Engineer: A phenylalanine near the target's N-terminus stands out at this site. The target is an ArsR family transcriptional regulator from Alphaproteobacteria, and the design is an 87-residue minibinder.

Target: MSFKNDLAAAIAAEARLRILQQLAEQNDGQLSIVMLKRVLDSFGYRRDRDWIETQLRKLEAVGAVELFAPGGTMVARIARAGRDHIEERSVLGGVARPSEAE

Starting binder: ESLLELVAEMMQNPGLREKGEQVLEFISDNYPGLPDPDEVSRELEAGYDSESARAYFAALKDDPGTVRIMRRFIRAAIEENRRRQAQ

Here is the predicted structure of the unmutated complex.
Amino acid sequence: MSFKNDLAAAIAAEARLRILQQLAEQNDGQLSIVMLKRVLDSFGYRRDRDWIETQLRKLEAVGAVELFAPGGTMVARIARAGRDHIEERSVLGGVARPSEAE
Amino acid sequence: ESLLELVAEMMQNPGLREKGEQVLEFISDNYPGLPDPDEVSRELEAGYDSESARAYFAALKDDPGTVRIMRRFIRAAIEENRRRQAQ
């Protein structure tokens, strides 16, 4: 596995953590992909929408979020497994731990 | 240490040069309109402070989350190399 690929994977894993953390701060646990892009921009992850959608689909695959598209705009909602990861009650593959992201 | 300084250190150490080249390639892949990464790698290897090298790392100034992770990975690689050379 190349050093470049490891670096890319680490960046994605931390971005996925930031996504979960921001979803958890919402009263309803939800943010649209438009708002998630603004959030990731503020954390210094200047990625296009397709890249962000990829991260959301990986989070869905491990059970961390639910994805739906009311009115055609993708919305993510944090699931119990995502909250358990943030609270360090369990570990999700491909998502940075809060202690590692410091 | 700045990210530029860390990558320059990698390029000037034969045991780390390939990884340093991969960092520059990552930057080129993710930030369009930058100089040829092979030119920048040769300049950093030679210890030359160039506008091209500064442009590469200036491209990440608004991407501090990415920079933090890159620095962590690079420091780990440098430390591992030091341990192997100390044996």

How do they meet?

Analyst: That phenylalanine, target F3, lies on a helix with L7, A10 and I11, against binder helices 2 and 5. The binder segment leading into helix 5 meets the target loop from G44 to R47. All the structures and binding effects here come from calculation, not from measurement.

Engineer: The starting design is our baseline. What does the binder loop replacement D62E do?

Analyst: Computed binding is about the same, so the baseline stays. Glutamate keeps the salt bridge to target R46, though it no longer packs against that arginine. Either acid appears to serve.

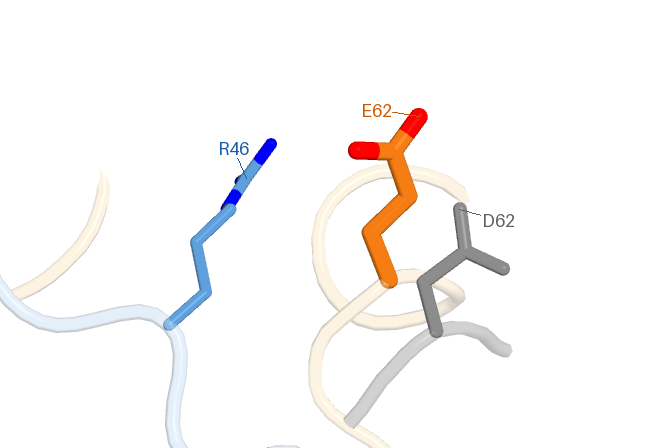
Binder D62E beside target R46, with the old side chain gray, the new one orange and the target blue. Only one of the repeated predictions is pictured each time, with dashes for its possible hydrogen bonds; some don't hold up in repeat predictions, and the text doesn't count them.

Engineer: What about K19Q+Q22M+D63E, in helix 2 and the loop?

Analyst: It scores below the baseline and is dropped. Binder Q19 still touches target F3, but methionine at 22 cannot reproduce glutamine's hydrogen bonds to the backbone of target F3 and K4. Binder E63 reaches target R46, while binder D62 loses its salt bridge there. Either polar loss could contribute.

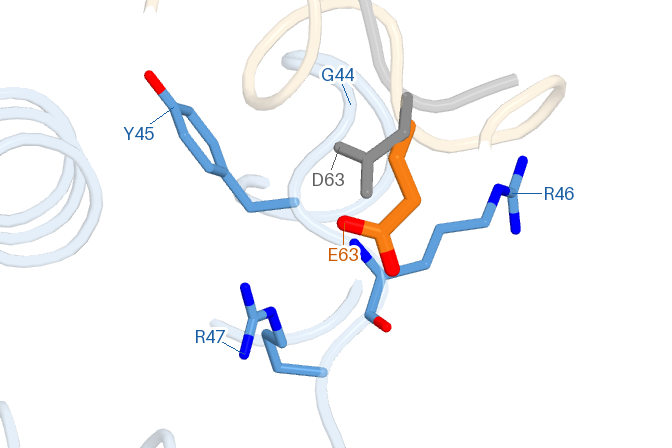
Binder D63E with target G44, Y45, R46 and R47.

Engineer: How does S41A+F73L fare?

Analyst: The calculation favors it, and it becomes the baseline. In helix 5, leucine covers the same target residues as phenylalanine: F3, D6, L7 and A10. Binder I74 now reaches target F3 and binder R68 bonds to target Y45, although the salt bridge from binder E25 to target K4 goes. The smaller side chain may let the helix settle better, but S41A, away from the interface in helix 3, could also contribute.

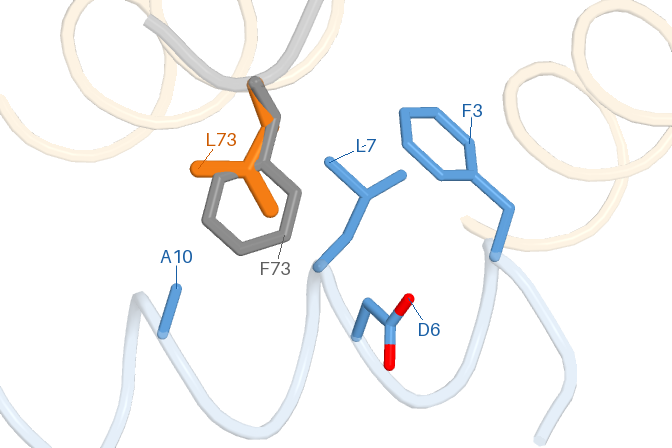
Binder F73L among target F3, D6, L7 and A10.

Engineer: And a round with K19V+G65V+I69M?

Analyst: Computed binding goes down, so none is kept. Binder G65, near the start of helix 5, makes a backbone hydrogen bond with target G44, which valine trades for packing. Binder D63 also loses hold of target R46. Methionine at 69 gains target L7 but loses Y45, and binder V19 stays on target F3. Disturbed loop contacts are a plausible cause.

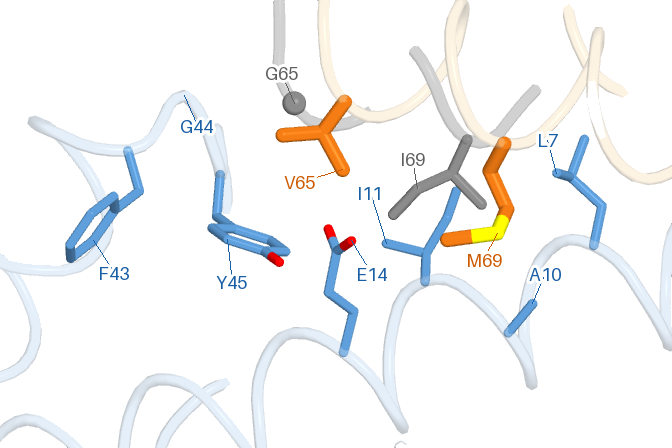
Binder I69M and G65V with target L7, A10, I11, E14 and F43 to Y45.

Engineer: What comes of Q22H+I69V+I74P?

Analyst: The predicted effect is negative, and the baseline stands. Histidine touches target M1, F3 and K4 without glutamine's backbone bonds, and valine loses target Y45. Proline still meets target F3 but may distort helix 5, since binder M70 and A77 both lose their contacts. This round cannot separate those effects.

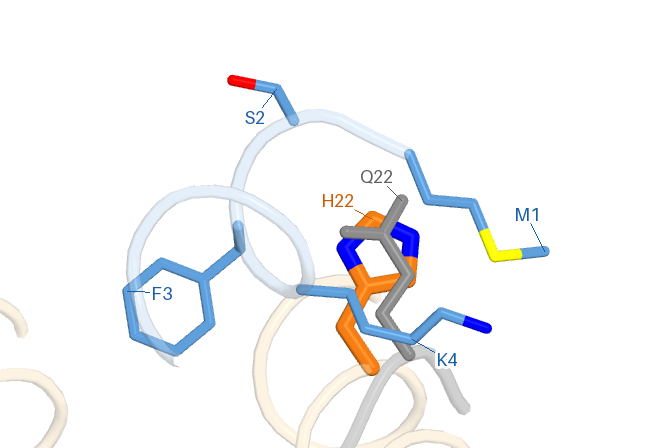
Binder Q22H beside target M1, S2, F3 and K4.

Engineer: What does I69Y do alone?

Analyst: It scores far below the baseline and is discarded. Tyrosine gains a hydrogen bond to target E14 but gives up isoleucine's packing against target I11 and Y45. Binder D63 and T66 also lose their bonds to the target loop's backbone. The ring seems too bulky for this spot, and new polar contacts to target R47 do not compensate.

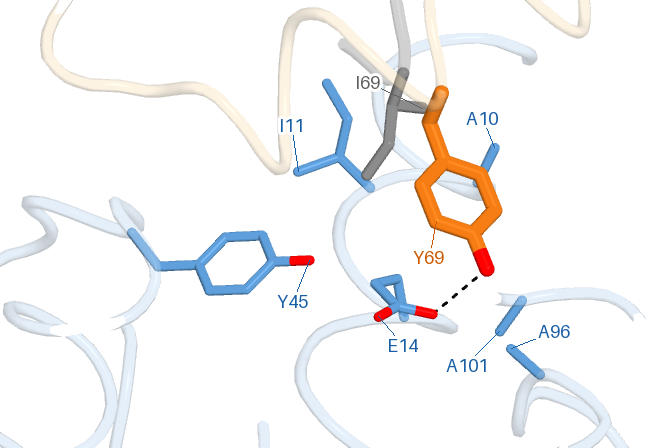
Binder I69Y with target A10, I11, E14 and Y45.

Engineer: And I69V alone?

Analyst: Computed binding goes up, and valine joins the baseline. It retains target A10, I11 and E14 and loses Y45, so the contacts do not explain the gain, though a smaller branched side chain may fit more easily. The earlier setback with this replacement now points toward Q22H or I74P.

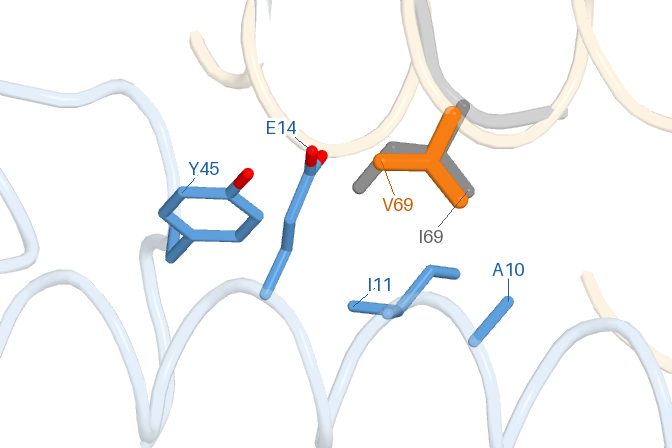
Binder I69V with target A10, I11, E14 and Y45.

Engineer: How does V23T, in helix 2, compare?

Analyst: It scores about level, so valine stays. Threonine has a similar shape and keeps the contact with target L7 while losing F3, suggesting that this position need not touch both.

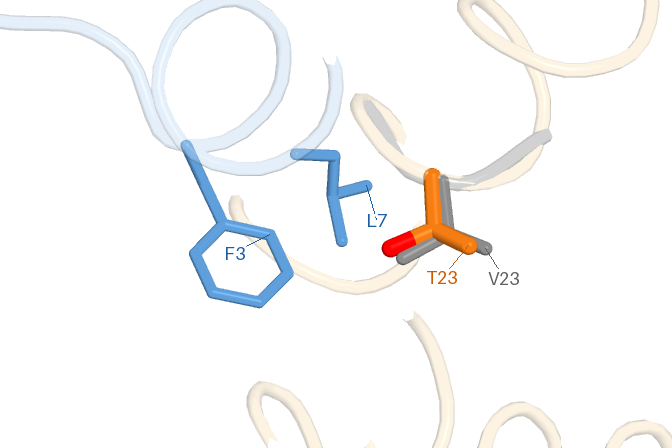
Binder V23T beside target F3 and L7.

Engineer: What happens with F26Q+G65V+R68G?

Analyst: The calculation strongly disfavors it, and it is set aside. Binder F26 spans target K4, L7, A8 and I11, whereas glutamine misses I11. With valine at 65, the backbone bonds to target F43 and G44 disappear, as does binder D63's bond to target R46. Glycine at 68 removes a charge near target R18, but also a hydrogen bond to target Y45. All three replacements could share the cost.

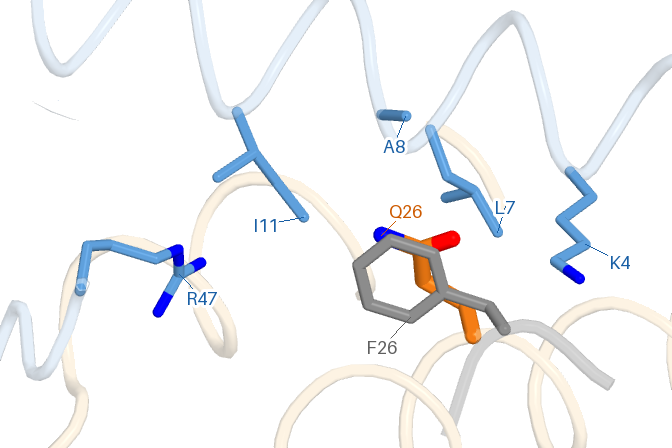
Binder F26Q with target K4, L7, A8, I11 and R47.

Engineer: What is the effect of D63P in the loop?

Analyst: Computed binding goes down sharply, so aspartate remains. It rests against target R46 and hydrogen-bonds to its backbone, while proline only grazes target F43 and G44. Binder P64 and G65 lose their contacts there too. Proline lacks the carboxylate and restricts the backbone, which probably unseats this whole segment.

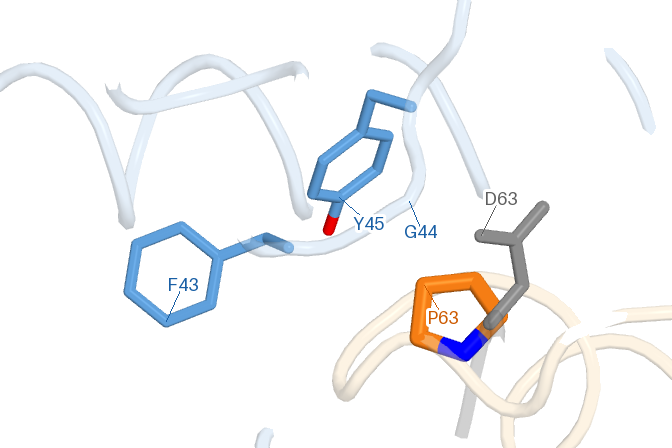
Binder D63P near target F43, G44 and Y45, with the old binder overlaid on the new pose.

Engineer: Where does E1Q+V23T+P37R land?

Analyst: Above the baseline, so all three carry forward. Binder T23 again keeps target L7 and loses F3, while binder Q22 picks up target S2. Neither position 1 nor position 37, in helix 3, has a lasting target contact. As V23T alone is neutral, the distant replacements or the combination may matter, but the contacts offer no clear explanation.

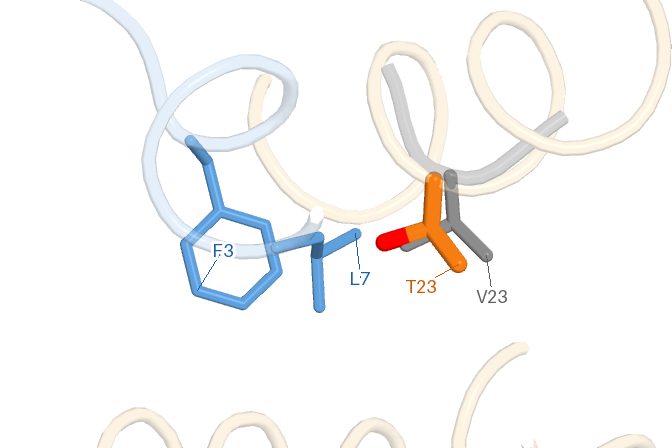
Binder V23T with target F3 and L7.

Engineer: How about F26Y+G65V+V69L?

Analyst: The predicted effect is strongly negative, and nothing is kept. Tyrosine bonds to target R47 but leaves L7, and leucine loses target A10. Valine at 65 again comes with lost backbone bonds around target G44. Both the hydrophobic packing and the loop pairing suffer, with no single cause isolated.

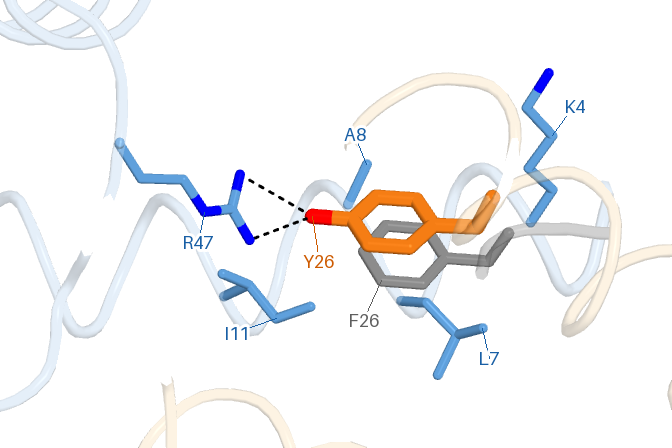
Binder F26Y among target K4, L7, A8, I11 and R47.

Engineer: What does E25I+V69K give?

Analyst: It scores below the baseline, which stays. Isoleucine touches target K4 but cannot form glutamate's salt bridge. Lysine pairs with target E14 and abandons A10 and I11, while binder R72 loses its own bridge to that glutamate. The design apparently sacrifices nonpolar packing just to exchange one charged partner for another.

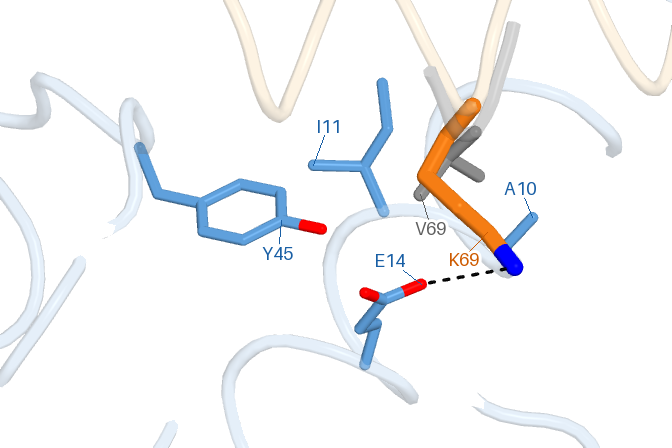
Binder V69K with target A10, I11, E14 and Y45.

Engineer: And E25D+M70V?

Analyst: The pair is disfavored by the calculation and dropped. The shorter aspartate hardly reaches target K4, so the salt bridge goes even though the charge is conserved. Valine at 70 still touches target L7, though it suits a helix less well than methionine. Either change might be responsible.

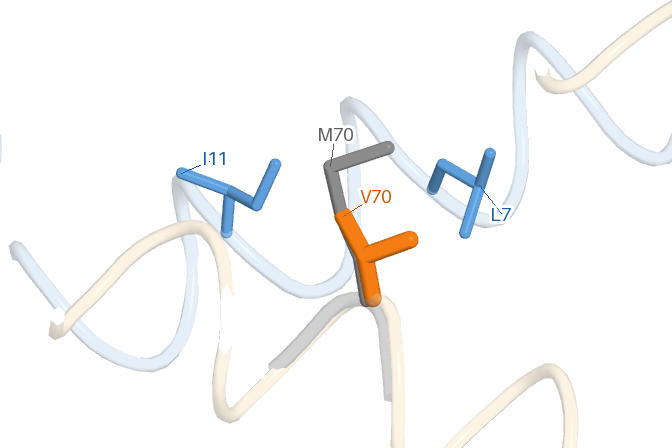
Binder M70V beside target L7 and I11.

Engineer: How does the round with Q22E+F26V+D62P turn out?

Analyst: Computed binding falls a long way, leaving the baseline in place. Binder E22 retains the backbone bonds to target F3 and K4, but valine at 26 misses target A8 and I11. Position 62 has little contact before or after, yet binder G65 and T66 lose their bonds to target G44. The missing ring and a stiffer loop are both suspects.

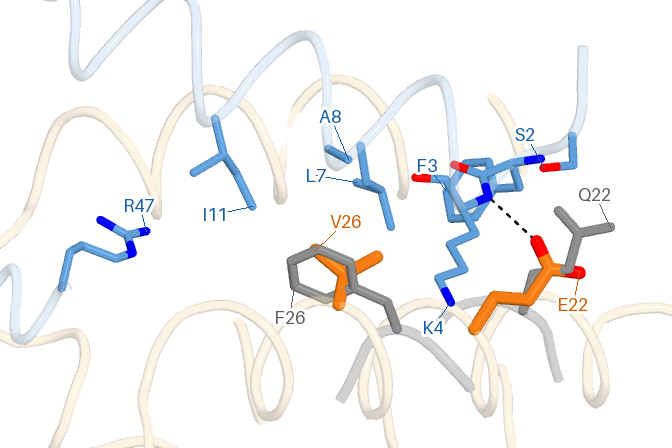
Binder Q22E and F26V with target S2, F3, K4, L7, A8 and I11.

Engineer: What about L73I?

Analyst: The predicted effect is neutral, and leucine stays. Isoleucine keeps target F3, L7 and A10 while losing D6, which suggests that the nonpolar contacts matter most here.

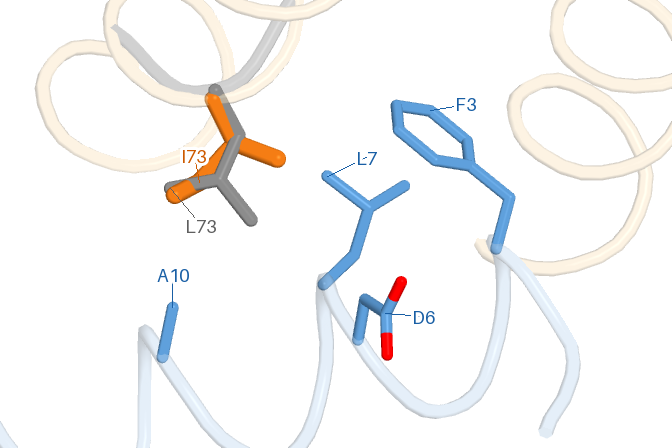
Binder L73I among target F3, D6, L7 and A10.

Engineer: How does Q22E+G65A+R75K compare?

Analyst: It scores below the baseline and is not adopted. Binder E22 keeps its bonds to the target backbone, and position 75 has no regular partner either way. Alanine at 65 touches target Y45, but the backbone bonds to target F43 and G44 vanish. Even a methyl group may obstruct that close approach.

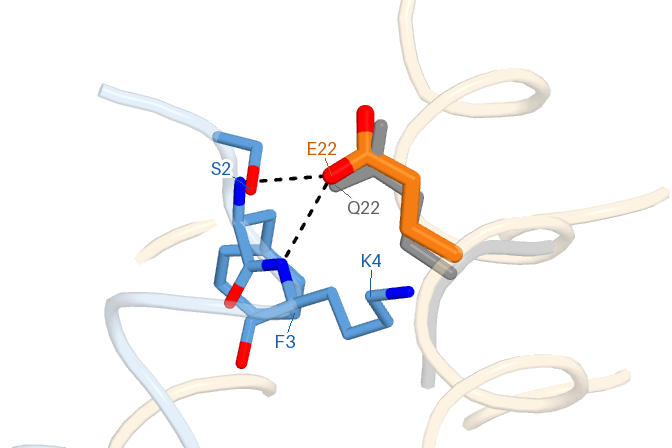
Binder Q22E beside target S2, F3 and K4.

Engineer: And Q22E by itself?

Analyst: Computed binding is essentially unchanged, so glutamine remains. Glutamate also bonds to the backbone of target F3 and K4, and exchanges packing against target S2 for a hydrogen bond. That makes G65A the likeliest cause of the previous result, though it is not isolated.

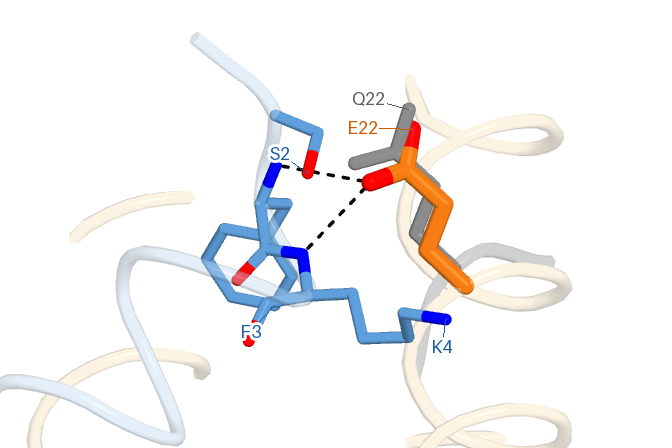
Binder Q22E with target S2, F3 and K4.

Engineer: Which design is best overall?

Analyst: The one carrying E1Q+V23T+P37R+S41A+I69V+F73L. It scores far above the start, and its interface is predicted with confidence.

Final binder: QSLLELVAEMMQNPGLREKGEQTLEFISDNYPGLPDRDEVARELEAGYDSESARAYFAALKDDPGTVRVMRRLIRAAIEENRRRQAQ

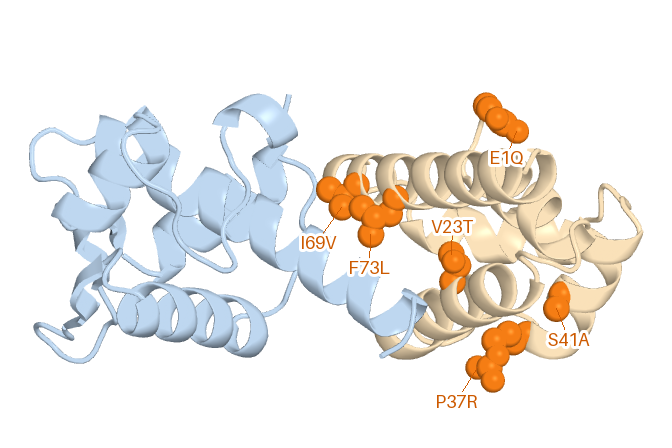
The whole final complex, with the target pale blue, the binder pale orange and side chains that differ from the start as orange spheres.

Engineer: What does this target want from a binder?

Analyst: The predictions favor closely fitted nonpolar side chains along target F3, L7, A10 and I11. At binder 69, valine scores above isoleucine and tyrosine far below it, while methionine, leucine and lysine appear only in disfavored combinations. Leucine or isoleucine serves at 73. Binder F26 spans the target helix, and every combination replacing it scores far lower.

They also favor hydrogen bonds to the target's backbone at both ends of that patch. Glutamine or glutamate at binder 22 meets target F3 and K4, while binder D63, G65 and T66 hold the stretch from target F43 to R46. Around the edge, binder E25 and D29 pair with target K4, and binder R72 with target E14.

For computed binding, avoid proline at binder 63 and bulk at 69. On the less direct evidence of combined replacements, also avoid any side chain at 65, proline at 74, and trading nonpolar packing for an extra polar contact.